The starting design is an 88-residue helical minibinder that lays two of its helices against the HigA family addiction module antidote protein of Acidithiobacillus ferrianus. Every structure and outcome described here is a computational prediction rather than a measurement.

Target sequence: MRRKKINQLHQHIGITRYRLAKEIGVPQRRIGEIVMGKRAVTPDTGLRLSRFFGMSDGFWVGLQTDYDLAVTRHAMQVVLN

Starting design: MSEKEKKEERILRELERALFIFRELLEESAETEEEREILEEAIRSYLKRMRELAPEISPEVKERIRKLFKKFGLEDLEKYFLKKKEEE

A model of the two together, with the target as the first chain:
Amino acid sequence: MRRKKINQLHQHIGITRYRLAKEIGVPQRRIGEIVMGKRAVTPDTGLRLSRFFGMSDGFWVGLQTDYDLAVTRHAMQVVLN
Amino acid sequence: MSEKEKKEERILRELERALFIFRELLEESAETEEEREILEEAIRSYLKRMRELAPEISPEVKERIRKLFKKFGLEDLEKYFLKKKEEE
């Protein structure tokens, strides 16, 4: 039931992780790890992704930076100076 | 086409692609509560930054933007881009 969204995602852009990885020149495992939040988007990978999707150069790196800030902010609230 | 209209179309195109990506990311990490919360915070920050960079959007384009958030099932995030809320 709630899994239908995954199929719509693939149909919407017509791209699989395999094809994406091949087109931007990175291992398929890296794409999966980035999507799952297990690996940071480096500037090199971010530019490749932005170029592939036709987005501004800074989209992916910017999102990674916002994510890193959120992680850091959350950790600082827990540790409390 | 005017410079304003070109800018609005670029914003729409970029936003549509971004919302598609946000939905994919949220679905892939939805089972990790802490990671999902952190990801949602990052997405909110992105939307607020985009709002500040596009301070004046015509009502027609605002309607198209609302439809984009609805299209991707992200209506709860719409307020962070469409600047809203004085109460709440």

On the binder's first helix, Ala18, Ile21 and Phe22 gather around target Phe59, in a hydrophobic patch that includes Trp60 and Leu63. The second helix follows the target helix bearing Tyr67, Ala70 and Val71. There, binder Glu41 and Arg49 form salt bridges with target Arg73 and Asp66, respectively.

## Step 1: E35D/F72Y

E35D/F72Y is about level with the start by the score and is not kept. Binder positions 35 and 72, on the second and third helices, have no steady target contact before or after, although the pose shifts.

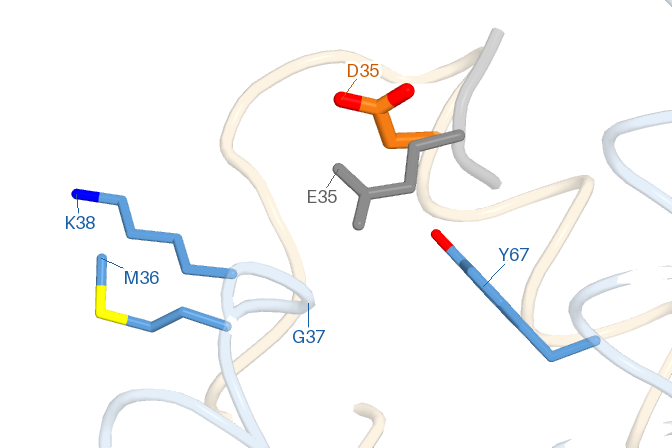
E35D near target Met36, Gly37, Lys38 and Tyr67, with the old side chain gray, the new one orange and target residues blue. These views use one predicted model apiece and draw its polar contacts as dashes; some don't hold up in repeat predictions, and the text doesn't count them.

## Step 2: R17N/F20G/I38F

R17N/F20G/I38F also scores about the same, so the start remains the best design so far. Binder Asn17 keeps arginine's hydrogen bond to the backbone of target Phe53 but lets go of Gly54 and Met55. Binder Gly20 gives up the old ring's packing against target Leu9, His12 and Ile13. On the second helix, the larger Phe38 extends to target His74, which also gains a hydrogen bond from binder Glu34. Gains and losses may cancel.

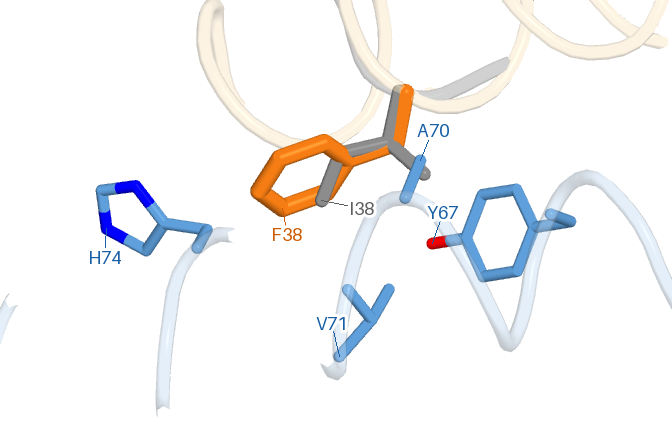
I38F beside target Tyr67, Ala70, Val71 and His74, with the old binder laid onto the new pose.

## Step 3: E24M/F72P

E24M/F72P leaves the score essentially unchanged and is set aside. On the first helix, Met24 loses glutamate's contact with target Leu9, which suggests that this contact matters little. Binder position 72 still has no steady partner on the target.

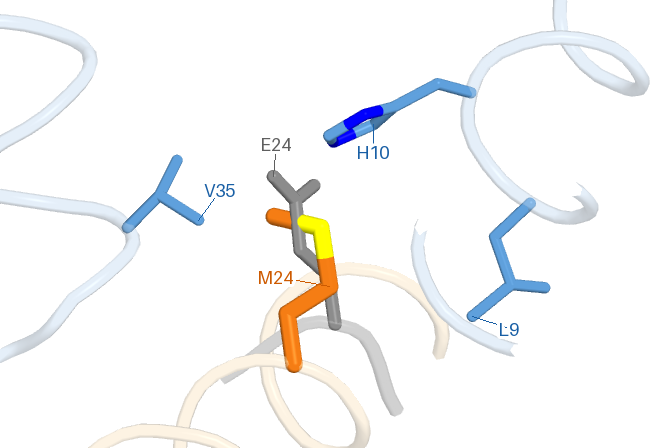
E24M near target Leu9, His10 and Val35.

## Step 4: S29R/I38N

S29R/I38N is far superior by the score and becomes the best design so far. On the first helix, Ser29 has no steady contact, whereas the long Arg29 donates hydrogen bonds to the backbone of target Ile34 and Val35. Binder Asn38 rests against target Tyr67, Ala70 and Val71, as isoleucine does, while binder Glu14 loses contact with target Met55 and the Ser56 backbone. The arginine's new bonds are a plausible source of the gain, but the two mutations are not tested separately.

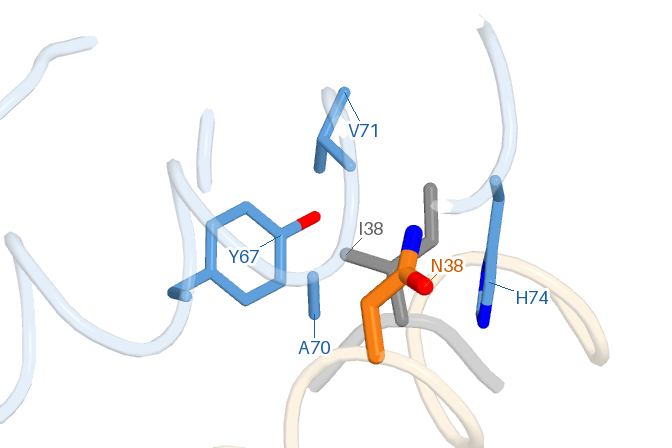
I38N beside target Tyr67, Ala70, Val71 and His74.

## Step 5: R17E/N38K/E41K

R17E/N38K/E41K is far inferior by the score and is discarded. No reliable pose emerges, so only the old contacts offer clues. A glutamate side chain cannot replace the hydrogen bond that binder Arg17 donates to the backbone of target Gly54. Binder Lys41 would face its former salt-bridge partner, target Arg73, with a like charge, and binder Lys38 would bring charge to a largely nonpolar surface.

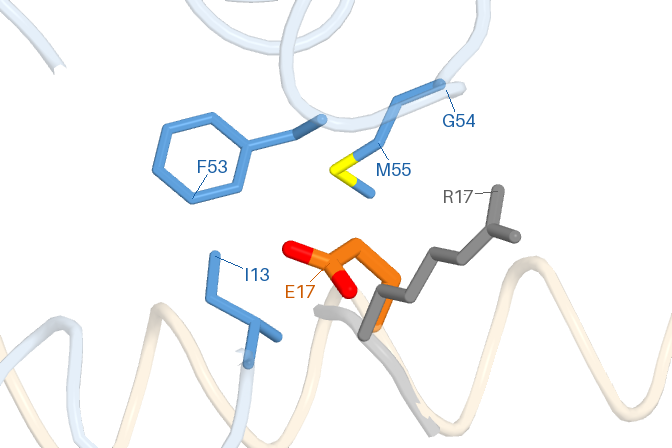
R17E near target Ile13, Phe53, Gly54 and Met55, with the variant laid onto the earlier pose.

## Step 6: R17N/E28S/E35K

R17N/E28S/E35K is superior by the score, and all three mutations are carried forward. Binder Asn17 hydrogen-bonds to the target backbone at Phe53 instead of Gly54 and stays against Met55. Binder Ser28 keeps glutamate's packing against target Val35 and trades a contact with Lys5 for a hydrogen bond to the target's own Arg17. Where binder Glu35 only grazes target Met36 and Tyr67, Lys35 lies against the target loop at Gly37 and bonds to its backbone. Lysine can donate to a carbonyl as glutamate cannot, which may account for part of the gain.

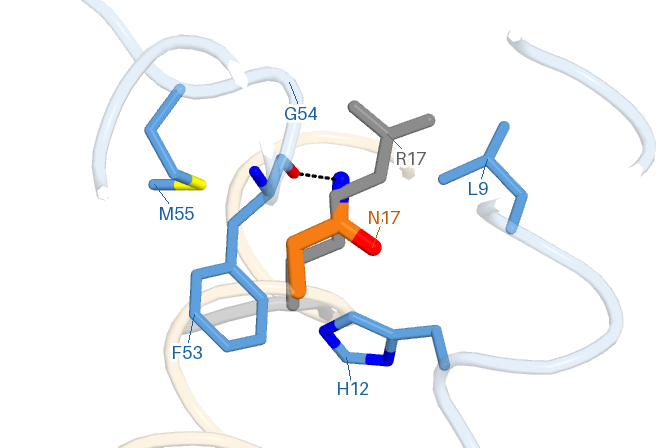
R17N among target Leu9, His12, Phe53, Gly54 and Met55.

## Step 7: E24D/R29K

By the score, E24D/R29K is far inferior, and it is dropped. Binder position 24 makes only glancing contact with either acid. Binder Lys29, however, merely brushes target Gly37, losing arginine's bonds to Ile34 and Val35 and its packing against Met36. Nearby, binder Leu25 and Ser28 lose their packing too. Positive charge alone seems insufficient here, perhaps because arginine's broad guanidinium group bridges neighboring carbonyls better.

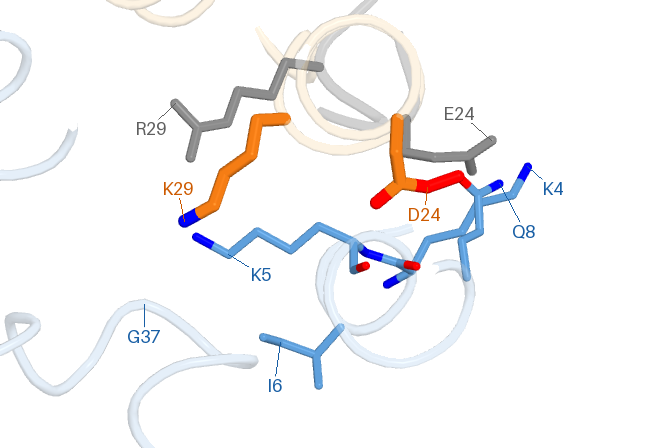
R29K and E24D with target Lys4, Lys5, Ile6, Gln8 and Gly37, the old binder laid onto the new pose.

## Step 8: K6R/N38A

K6R/N38A is inferior by the score and is not adopted. Binder position 6 stays out of steady contact, and Ala38 meets the same target residues as asparagine. The losses lie elsewhere: binder Leu25 leaves target Trp60, and binder Lys35 loses its bond to target Gly37. Contacts at the mutated positions do not explain this.

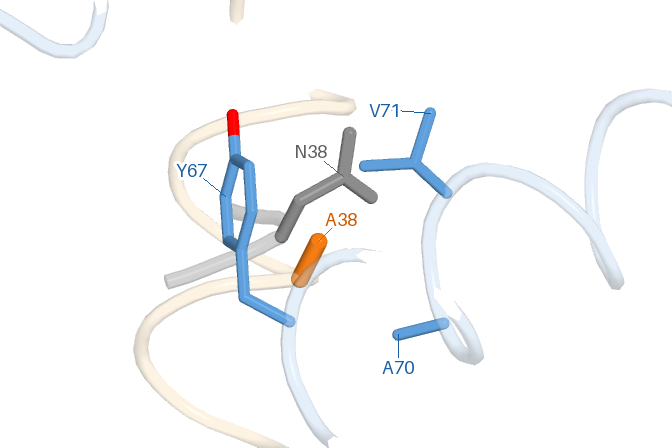
N38A beside target Tyr67, Ala70 and Val71.

## Step 9: I21M/L25I

I21M/L25I proves far inferior by the score and is rejected, with no dependable placement on the target. In the best design so far, Ile21 sits against target Phe53, Phe59 and Trp60, and Leu25, a turn along the first helix, against target Val35 and Trp60. Both replacements remain hydrophobic, so shape probably matters at one or both sites.

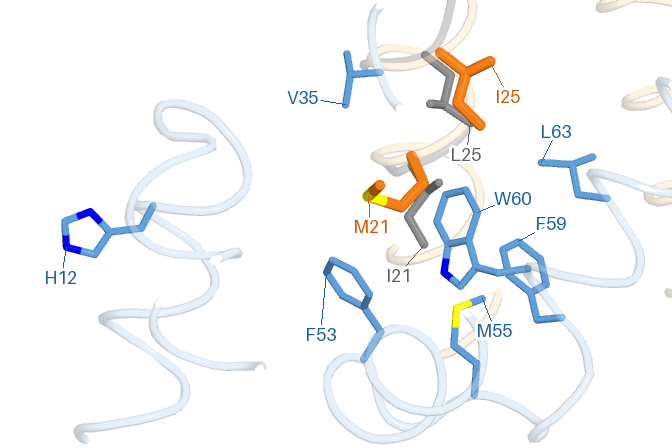
I21M and L25I with target residues including Val35, Phe53, Phe59 and Trp60.

## Step 10: R29S/K35E

R29S/K35E, which restores two starting residues, is far inferior by the score and is not retained. Binder Ser29 bonds to the backbone of target Val35 but not Ile34, and binder Glu35 gives up target Gly37 and only skims Tyr67. Binder Leu25 loses its packing and Ser28 its hydrogen bond, while a bond forms between binder Glu14 and target Ser56. The two long donors appear to help hold this end of the interface in place.

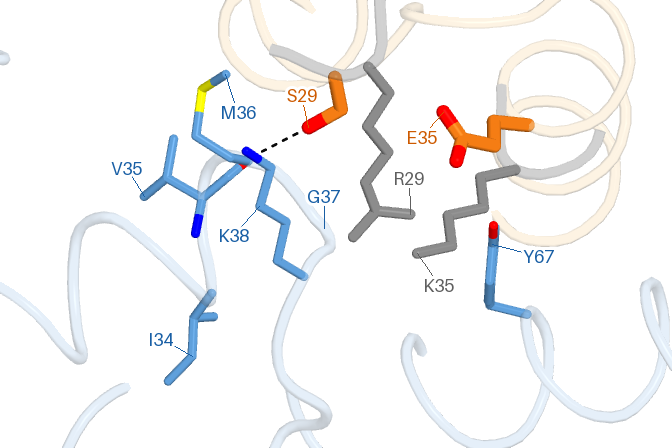
R29S and K35E beside target Ile34 through Lys38 and Tyr67.

## Step 11: L25Y/A42H

With L25Y/A42H the design is far inferior by the score, and neither mutation is kept. The variant has no trustworthy pose. Tyrosine may be too large for leucine's place against target Val35 and Trp60, or histidine may crowd the spot where Ala42, on the second helix, meets target Asp66 and Tyr67.

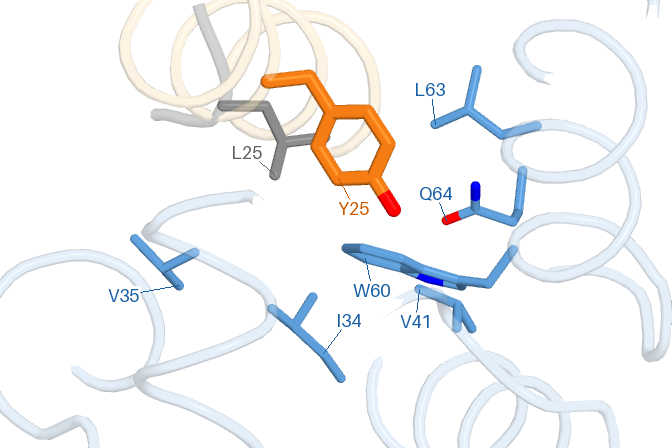
L25Y among target Ile34, Val35, Val41, Trp60, Leu63 and Gln64.

## Step 12: I11V/K48R

I11V/K48R is superior by the score and becomes the best design so far. Neither position 11 on the first helix nor position 48 on the second touches the target steadily, before or after. The contacts leave this gain unexplained.

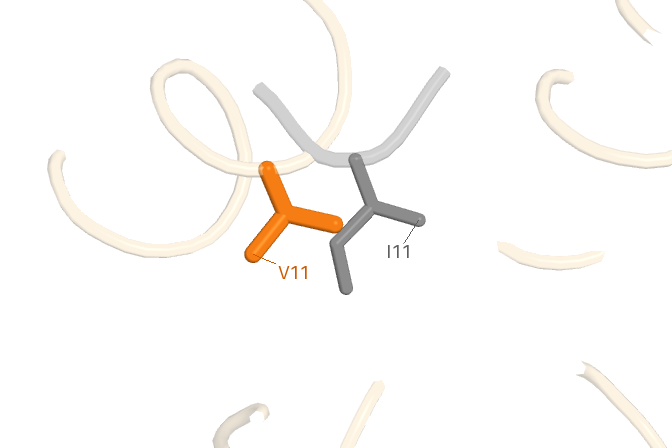
I11V, with no target residue close enough to be drawn.

## Step 13: I21N/F22I

I21N/F22I is far inferior by the score and is set aside. Polar Asn21 on the binder still meets target Phe53 and Trp60 but loses Phe59. Binder Ile22 keeps none of phenylalanine's steady packing against target Phe59 and Leu63. A hydrogen bond from binder Glu14 to target Ser56 appears, but seemingly cannot make up for poorer cover of the hydrophobic patch.

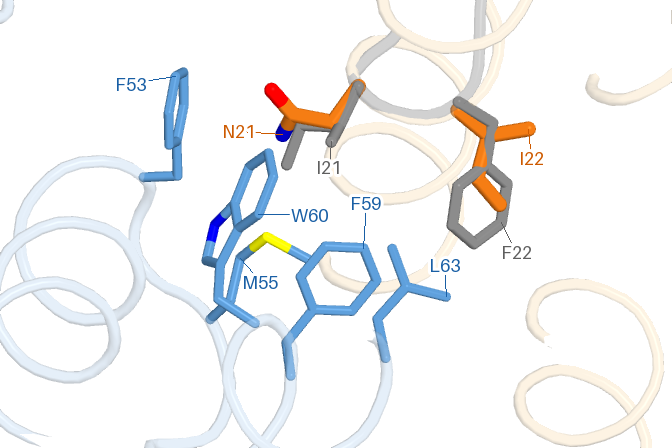
I21N and F22I with target Phe53, Met55, Phe59, Trp60 and Leu63.

## Step 14: N38F/E41W

By the score, N38F/E41W is far inferior, and it is discarded without yielding a reliable pose. Tryptophan cannot reproduce the salt bridge from binder Glu41 to target Arg73. Binder Phe38 is accommodated in step 2, among different mutations, so the lost charge or the combined bulk is a likelier cause than phenylalanine alone.

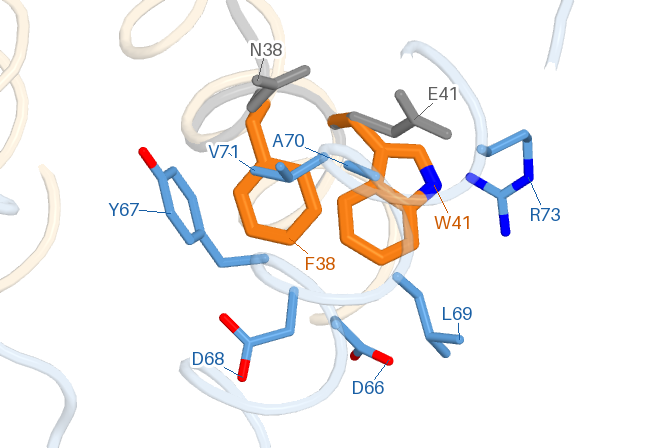
N38F and E41W along target Asp66 through Val71 and Arg73, with the variant laid onto the earlier pose.

## Step 15: S28V/S45L

S28V/S45L is far inferior by the score and is dropped. Both mutations add packing: binder Val28 reaches target Met36 as well as Val35, and Leu45 on the second helix lies against target Asp66, which serine only grazes. Yet valine has no hydroxyl to bond with target Arg17, and binder Lys35 loses its hold on target Gly37. The added packing seems a poor exchange for those polar contacts.

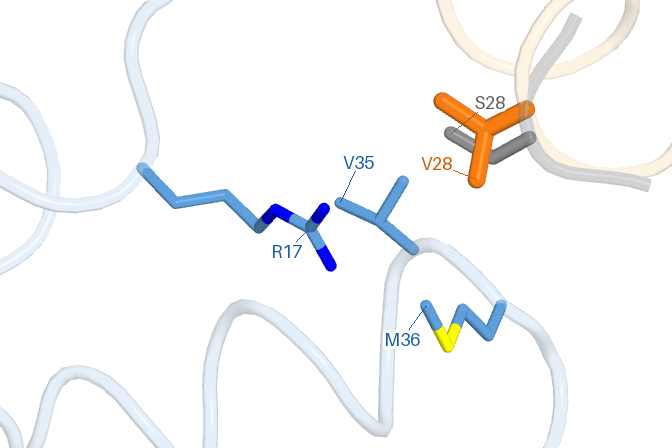
S28V beside target Arg17, Val35 and Met36.

## Step 16: F22V/N38H

F22V/N38H comes out far inferior by the score and is not kept. Binder His38 adds a contact with target His74, but binder Val22, like isoleucine earlier, loses target Phe59 and Leu63. Binder Leu25 and Lys35 also part from target Trp60 and Gly37, respectively. A short branched side chain at position 22 probably lacks the ring's reach.

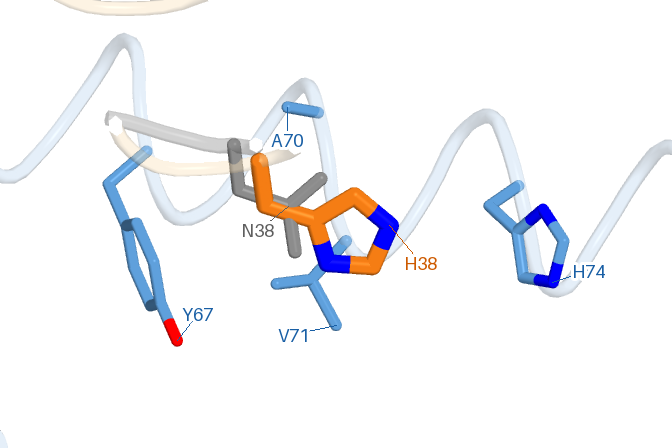
N38H beside target Tyr67, Ala70, Val71 and His74.

## Step 17: A18I/A42R

A18I/A42R is far inferior by the score and is rejected, again without a dependable pose. Binder Ala18 lies against target Phe59, and binder Ala42 against target Asp66 and Tyr67. Larger side chains may force the surfaces apart, in keeping with step 11, though neither mutation is isolated.

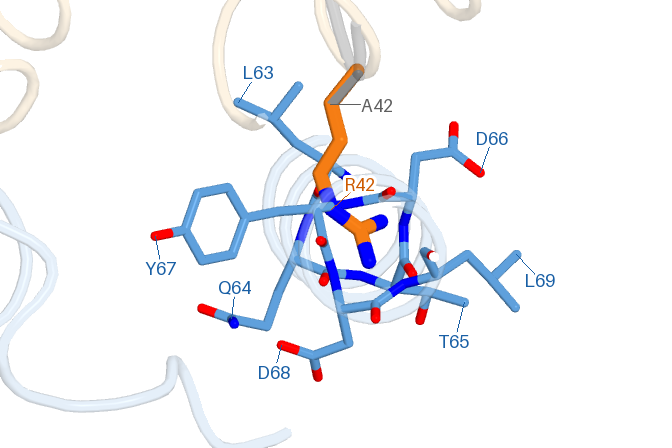
A42R beside target Leu63 through Leu69, with the variant laid onto the earlier pose.

## What the target wants

The best design overall comes from step 12. It carries I11V/R17N/E28S/S29R/E35K/I38N/K48R, is far superior to the start by the score and has a confidently predicted interface.

Final design: MSEKEKKEERVLRELENALFIFRELLESRAETEEKRENLEEAIRSYLRRMRELAPEISPEVKERIRKLFKKFGLEDLEKYFLKKKEEE

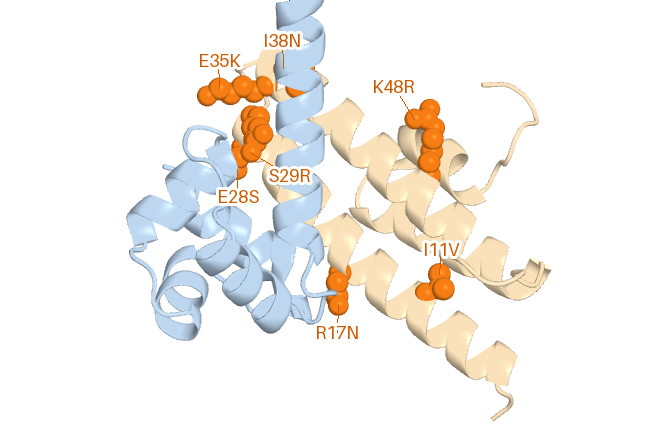
The final complex, with the target pale blue, the binder pale orange and side chains that differ from the start as orange spheres.

The predictions favor a closely fitted hydrophobic center, with binder Ile21, Phe22 and Leu25 covering the patch around target Phe59 and Trp60, flanked by binder Phe20 and Tyr46. They also favor small side chains at binder positions 18 and 42.

Around that center, they favor donors to the target backbone: binder Arg29 for target Ile34 and Val35, binder Lys35 for target Gly37, and binder Asn17 for target Phe53. Binder Ser28 offers a hydroxyl to target Arg17. Along the second helix, Asn38 and Leu39 rest on target Tyr67, while an acid at 41 and a base at 49 complement target Arg73 and Asp66.

Because the mutations come in groups, each single-position preference is an inference. Taken together, the predictions favor avoiding bulk at the two alanines, changes of shape or polarity in the hydrophobic center, replacement of binder Arg29 or Glu41, and extra packing bought at the cost of hydrogen bonds.